Researcher: The target is an anti-sigma factor antagonist from Actinomycetes: MTAIENADRPGRLSFAHHVVDGIRVVTMRGEIDHDVKDLFEEALLTGGDGAPPPRIVVDLGGVTFMDSSGINVLVAAHRRVSGERGWLRIAAAQESVLRVLQLVGVDTFIPCHPAIEQALSG

The starting nanobody, numbered sequentially along its chain, is: QVQLVESGGGLVQAGGSLRLSCAASGFTSSLLVFAWFRRAPGKEREFVAAIILDDGTTFYTDSVKGRFTISRDHAKNTVSLQMNSLRPEDTAVYYCATAEDDTGDIYWGQGTRVTVSA

Folding the sequences together gives this model.
């Protein structure tokens, strides 16, 4: 199990990750906007040590805000992981974030689960 | 309070085209997204298309990809859905929806009816 944490700043994104049965669980905290989009993308796609094909659970339980930048990163990550015969799933998105994901139809191709345990079991 | 008004629905033969419009008013903060959903007779409402207002990124359900185009007019806070090569299975009431950027609150229009005859 490996956890990586970014520097703590008010309103900034931080993340940690660990691996459960070959699945990389990325836990995010903070706000996702243009200022942190590259960090968010790197957190999702630069994990290294998960088992191929890539299987990723994005835990949005600590994410209080997401704009178009965050949505675009999720879509791009999904496309890349799917191209490598893996999958990406969303867990624990807060109500405001989940509603926007549903409104833009992201939930039709990126599964959204209420909890990490459900996202791990698929 | 945010109000959405759809227009442009009607009766059209298969292979034809329609353009739907949705106008938003009454919002107090920026809008994040416009989306179109549809409800066919006897079915659940389903996602059709969306556009993110920040950068113009669009999303489509697979069954309409290449036939439908969502676009927006910045100056009027309106969104359009150009529907080409229409099929009888596109028959539905089409609903416009939006979200305010600051709160994520979702608002829906009353719907506009599209009927595609064989």
């Amino acid at each position: 199990m490996t956890a990586i944490e970014n520097a703590d700043r008010p309103g900034r994104l931080s993340f940690a990750h660990h691996v459960v049965d070959g699945i990389r669980v990325v836990t995010m905290r903070g706000e996702i906007d243009h200022d942190v989009k590259d960090l968010f993308e790197e957190a999702l796609l630069t994990g290294g040590d998960g088992a191929p094909p890539p299987r990723i659970v994005v835990d949005l339980g600590g994410v209080t805000f997401m704009d178009s930048s965050g949505i675009n990163v999720l879509v791009a990550a999904h496309r890349r992981v799917s191209g490598e015969r893996g999958w990406l799933r969303i867990a624990a998105a807060q109500e405001s974030v989940l509603r926007v994901l549903q409104l833009v139809g992201v939930d039709t191709f990126i599964p959204c689960h209420p909890a990490i345990e459900q996202a791990l079991s698929g | 309070q945010v109000q959405l008004v759809e227009s442009g629905g009607g009766l059209v033969q298969a292979g034809g085209s329609l353009r739907l419009s949705c106008a938003a008013s009454g919002f107090t903060s920026s809008l994040l997204v416009f989306a179109w959903f549809r409800r066919a007779p006897g079915k659940e409402r389903e996602f059709v298309a969306a556009i993110i207002l920040d950068d113009g990124t669009t999303f489509y359900t697979d069954s309409v990809k290449g036939r439908f185009t969502i676009s927006r007019d910045h100056a009027k806070n309106t969104v359009s859905l150009q529907m080409n090569s229409l099929r009888p299975e596109d028959t539905a009431v089409y609903y416009c929806a939006t979200a305010e950027d600051d709160t994520g609150d979702i608002y829906w229009g009353q719907g506009t009816r599209v009927t595609v005859s064989a």

Modeller: All structures and binding outcomes here are computed predictions, not measurements.

Researcher: The first step is A99V in CDR3, where the alanine just grazes target L103. Does the variant gain or lose predicted affinity?

Modeller: It loses predicted affinity, so the start remains the parent sequence. Valine rests against target V100 and L103, and binder I52 and F59 add contacts, but binder I106 leaves L103. The extra bulk may disturb the neighbouring fit.

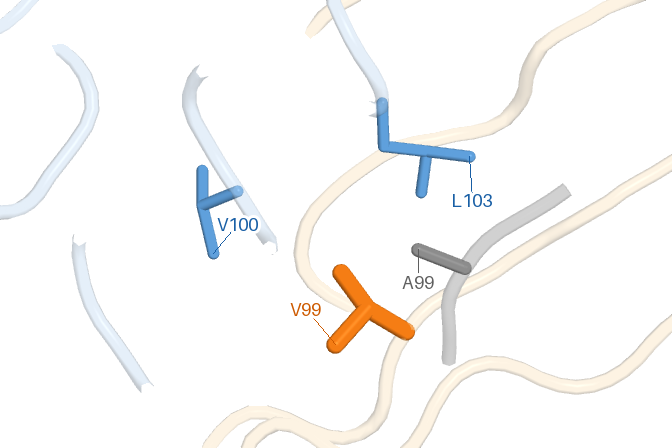
A99V beside target V100 and L103, with the old side chain gray, the new one orange and target residues blue. Dashes in these pictures mark polar contacts in a single prediction; only those that persist from model to model count as bonds in the text.

Researcher: In CDR2, I52 lies against target S68 and V104. Would you expect I52L to help the binder engage?

Modeller: Yes, it should help greatly, and this variant becomes the parent sequence. Leucine keeps target V104 and trades S68 for I71, while binder L32 picks up target D67. Moving the branch one carbon out from the backbone probably suits the hydrophobic surface of I71 and V104.

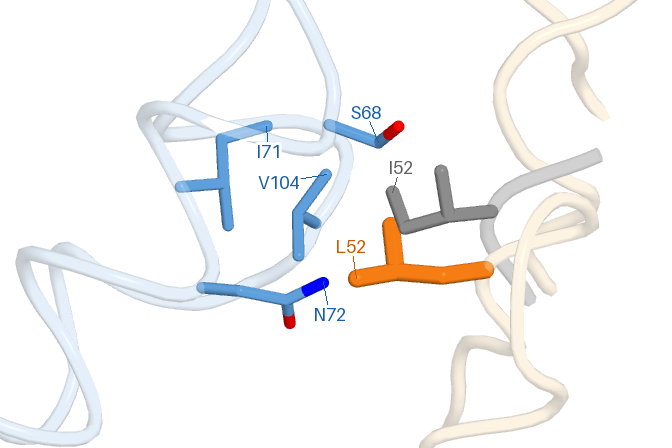
I52L with target S68, I71, N72 and V104.

Researcher: L32 in CDR1 touches target D67, S68 and V100. Is L32F a gain or a loss for binding, in your view?

Modeller: The prediction is a wash, so leucine stays. The ring keeps target S68 and V100 but gives up D67. A larger hydrophobic group seems to fit without adding anything.

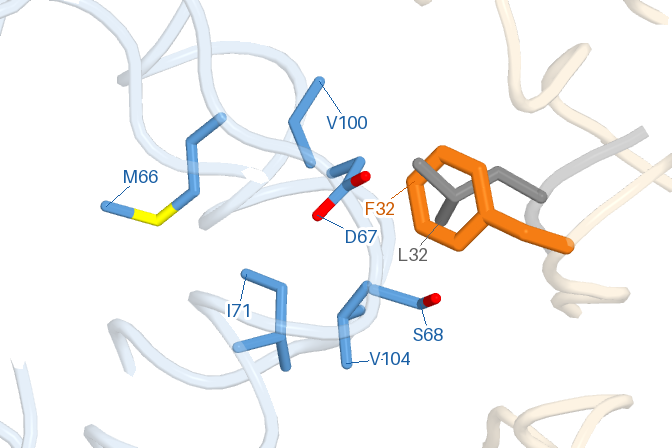
L32F among target M66, D67, S68, I71, V100 and V104.

Researcher: A97, at the base of CDR3, has only glancing contact with target L103. Is binding diminished in A97L?

Modeller: Yes, predicted binding is sharply diminished, and the change is dropped. No reliable bound arrangement emerges, so there are no new contacts to interpret. Leucine may simply need more room than this site offers.

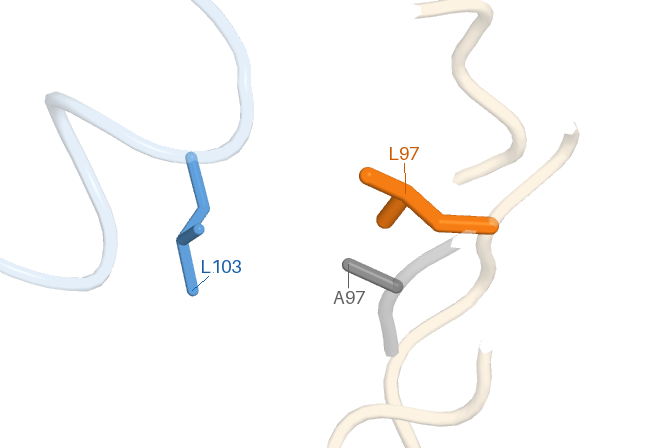
A97L with target L103.

Researcher: D102 in CDR3 brushes target F65. Does D102L gain or lose affinity against the parent sequence?

Modeller: Neither; predicted affinity is conserved, and aspartate stays. Leucine also only skims target F65, and binder L32 loses target V100. Swapping the charge for a hydrophobic group is apparently not enough to help.

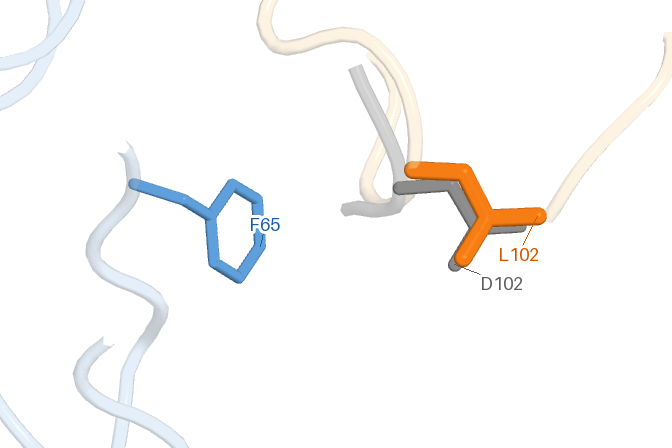
D102L with target F65.

Researcher: Would you expect D102Y, replacing that same aspartate at the edge of target F65, to help engagement?

Modeller: No, modelled engagement seems unaffected, and the parent sequence stands. Tyrosine does settle against target F65, a reminder that an added aromatic contact need not improve a design.

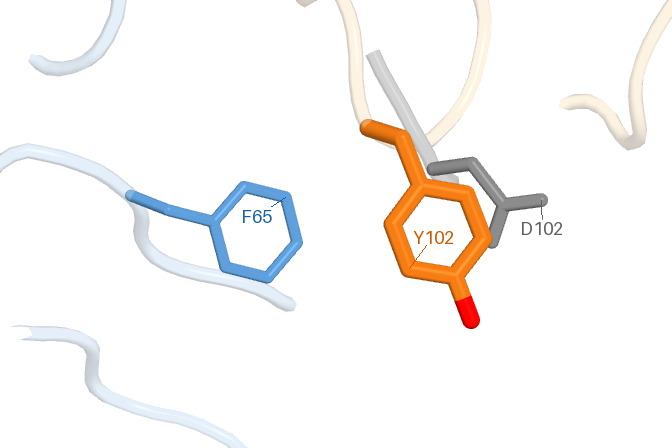
D102Y with target F65.

Researcher: F59 in CDR2 sits against target V75, V104 and F109. Is F59Y a gain or a loss?

Modeller: A predicted loss, so phenylalanine is retained. Tyrosine keeps those contacts and adds a hydrogen bond to target N72. Stripping water from its hydroxyl beside a hydrophobic patch may cost more than the bond repays.

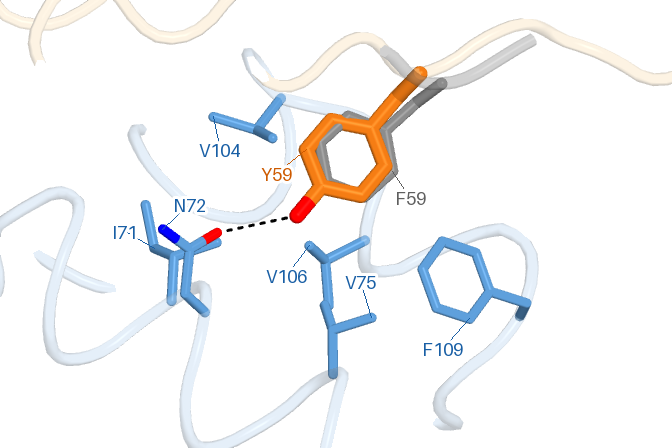
F59Y among target I71, N72, V75, V104, V106 and F109.

Researcher: Binder L52 meets target I71 and V104. Is binding diminished in L52V?

Modeller: Yes, greatly diminished in the prediction, so leucine stays. Valine touches target S68 and reaches neither hydrophobic partner. It branches next to the backbone, like isoleucine, and is shorter, which suggests that both reach and shape matter here.

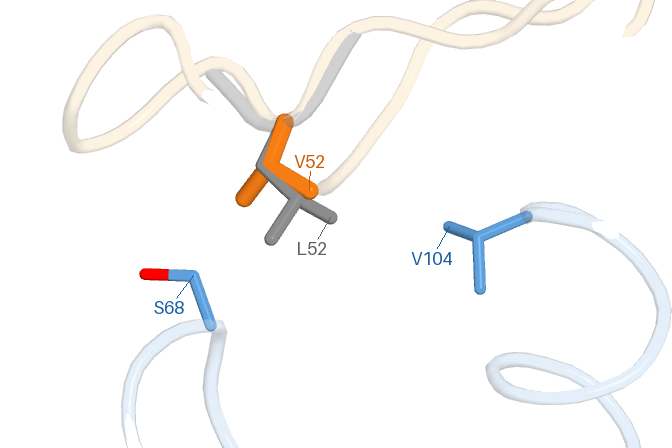
L52V with target S68 and V104, the old binder laid onto the new pose.

Researcher: Back in CDR1, L32 contacts target D67, S68 and V100. Does L32I gain or lose affinity?

Modeller: It loses predicted affinity and is set aside. Isoleucine only grazes target V100, and binder L52 comes away from target V104. The two isomers are the same size, so the earlier branch is the likely problem.

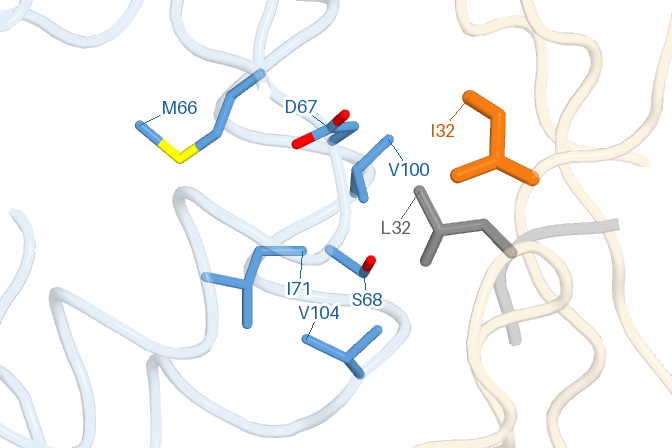
L32I among target M66, D67, S68, I71, V100 and V104.

Researcher: A97F puts a ring where the binder's alanine just reaches target L103. Would you expect it to help engagement?

Modeller: No, it is predicted to hinder engagement severely, and alanine stays. The variant cannot be placed on the target with confidence. Together with A97L, this suggests too little space for a large side chain, even a hydrophobic one.

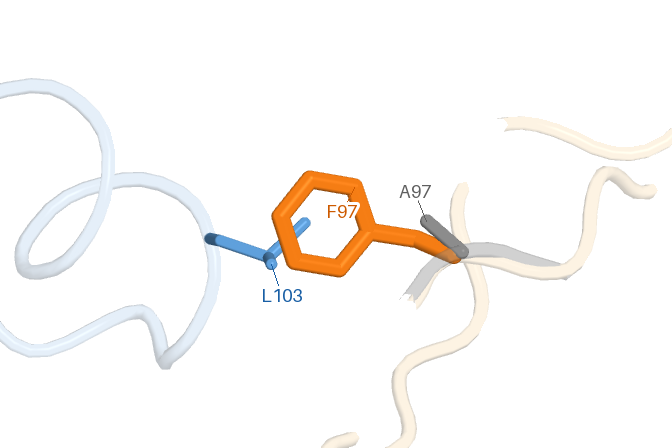
A97F with target L103, the variant laid onto the earlier design's pose.

Researcher: A35 in CDR1 lies against target L103. Is A35K a gain or a loss?

Modeller: A large predicted loss, so it is not carried forward. No dependable complex emerges. Lysine would presumably push a long, charged side chain into a tight spot facing a nonpolar leucine.

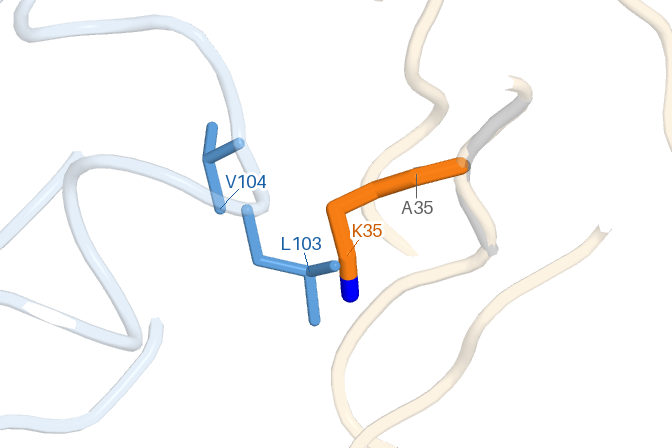
A35K with target L103 and V104, the variant laid onto the earlier design's pose.

Researcher: I106 in CDR3 rests on target R99 and L103. Is binding diminished in I106D?

Modeller: No, predicted binding is about the same, and the parent sequence stands. Aspartate keeps target R99, which gains a hydrogen bond with the backbone of binder G104 and a salt bridge with binder D105. However, both the new aspartate and binder A35 lack contact with target L103. The polar gains may offset the lost packing.

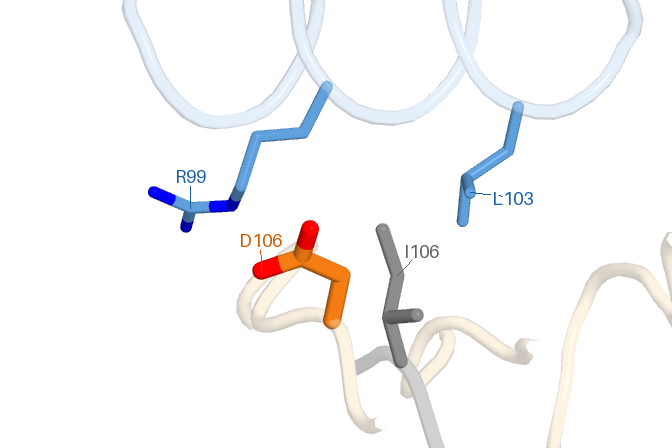
I106D with target R99 and L103.

Researcher: V33 in CDR1 contacts target L103 and V104. Does V33A gain or lose affinity?

Modeller: It gains predicted affinity, and V33A joins I52L in the parent sequence. Alanine only skims those two residues, and binder W108 loses its contact with target L103, so the contacts do not explain the gain. Perhaps valine slightly crowds this part of the interface.

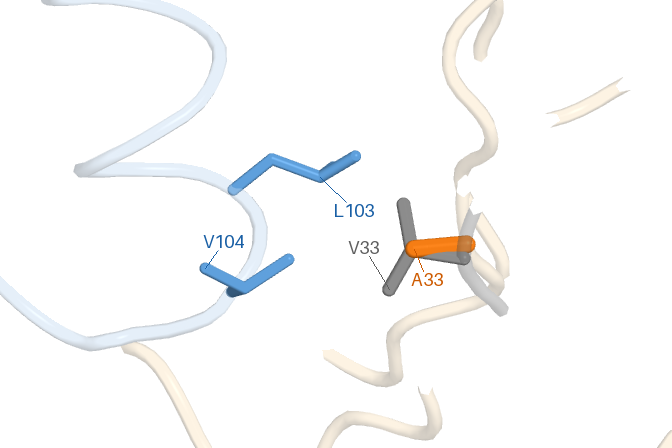
V33A with target L103 and V104.

Researcher: T98 in CDR3 makes marginal contact with target L103. Would you expect T98V to help engagement?

Modeller: No, engagement looks unaffected in the prediction, so threonine stays. Valine's contact with target L103 is just as marginal. Exchanging a hydroxyl for a methyl probably matters little at a position so lightly involved.

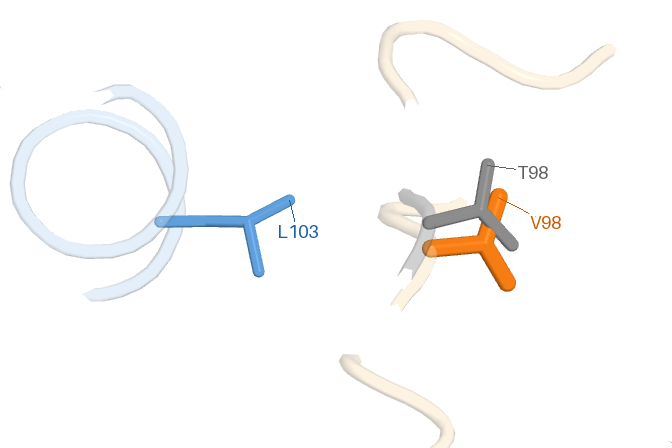
T98V with target L103.

Researcher: Binder L32 now lies against target D67 and V100. Is L32H a gain or a loss?

Modeller: A large computed loss, and leucine is kept. Histidine holds target V100 but loses D67, while binder framework residue F47 loses target T108. Since phenylalanine is tolerated in the previous parent sequence, polarity is a likelier cause than the presence of a ring.

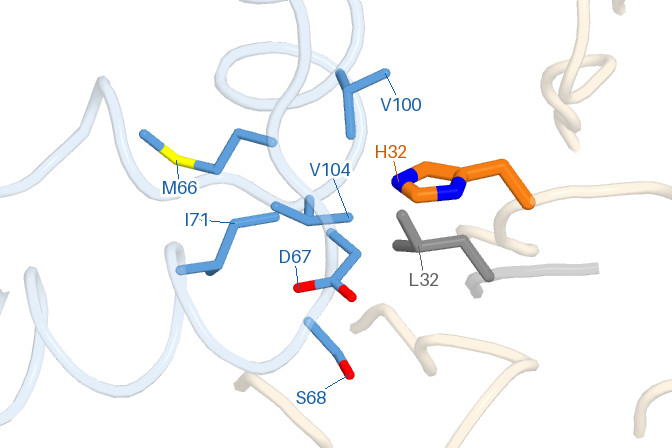
L32H among target M66, D67, S68, I71, V100 and V104.

Researcher: D54 in CDR2 hydrogen-bonds to target S68. Is binding diminished in D54Y?

Modeller: Yes, modelled binding is much diminished, so aspartate stays. Tyrosine gives up that bond and lies against target N72. Binder L32 gains target S68 and I71, and binder D101 bonds to the S68 backbone, but binder F59 loses target V104. These rearranged contacts apparently cannot replace the original bond and packing.

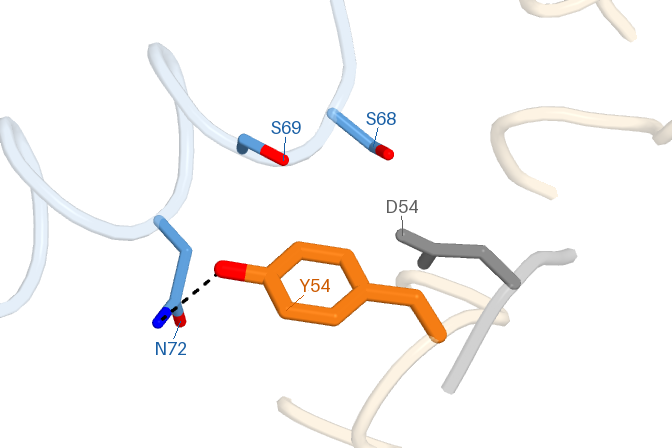
D54Y with target S68, S69 and N72.

Researcher: D102E lengthens the binder's acidic side chain that brushes target F65. Does it gain or lose affinity?

Modeller: Neither; computed affinity is conserved, and the parent sequence is unchanged. Glutamate still hardly reaches target F65, so extra length with the same charge seems to offer nothing.

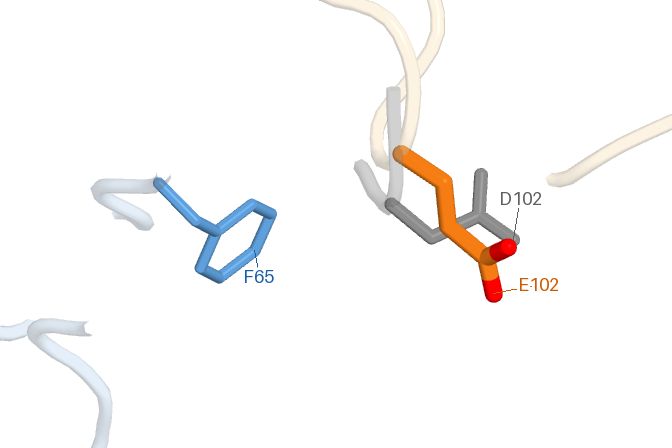
D102E with target F65.

Researcher: D102R reverses the charge of that aspartate on the fringe of target F65. Would you expect it to help engagement?

Modeller: Yes, it is predicted to help, and it enters the parent sequence. Arginine lies against target F65 and forms a salt bridge with target E31. Leucine removes the negative charge and tyrosine contacts F65, both without benefit, so the salt bridge is the likeliest source of the gain.

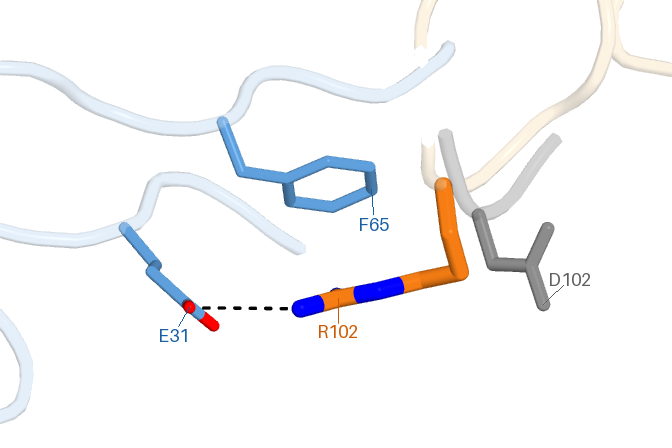
D102R with target E31 and F65.

Researcher: Which design ranks highest overall?

Modeller: V33A+I52L+D102R, which has a confidently predicted interface and ranks far above the start. Its sequence is: QVQLVESGGGLVQAGGSLRLSCAASGFTSSLLAFAWFRRAPGKEREFVAAILLDDGTTFYTDSVKGRFTISRDHAKNTVSLQMNSLRPEDTAVYYCATAEDRTGDIYWGQGTRVTVSA

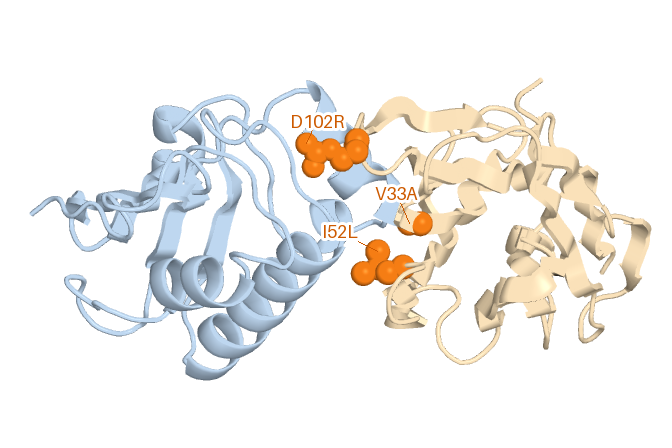
The whole final complex, with the target pale blue, the binder pale orange and the side chains of V33A+I52L+D102R as orange spheres.

Researcher: What does this target want from a binder?

Modeller: The predictions favor a closely fitted hydrophobic surface around target L103 and V104. Binder A35, F37 and I106 meet L103, while binder F47, A50 and F59 cover V104. Of these, F37, F47 and A50 are never varied, so their importance is inferred from contacts alone. Near L103, small side chains fare best: alanine outranks the larger alternatives tried at binder positions 33, 35, 97 and 99.

Toward target I71 and V100, shape counts. The predictions favor leucine at binder position 52 and leucine or phenylalanine at 32. Phenylalanine at 59 suits the patch formed by target V75 and F109.

Around that core, they favor polar groups with specific partners: binder D54 with target S68, and binder R102 with target E31. Binder D55 also bonds to target N72, while binder D105 and the CDR3 backbone hold target R99. Binder positions 98 and 106 tolerate the changes tried.

On the binder, the predictions argue against bulk at 97, lysine at 35, side chains that branch next to the backbone at 32 or 52, histidine at 32, and tyrosine at 54 or 59.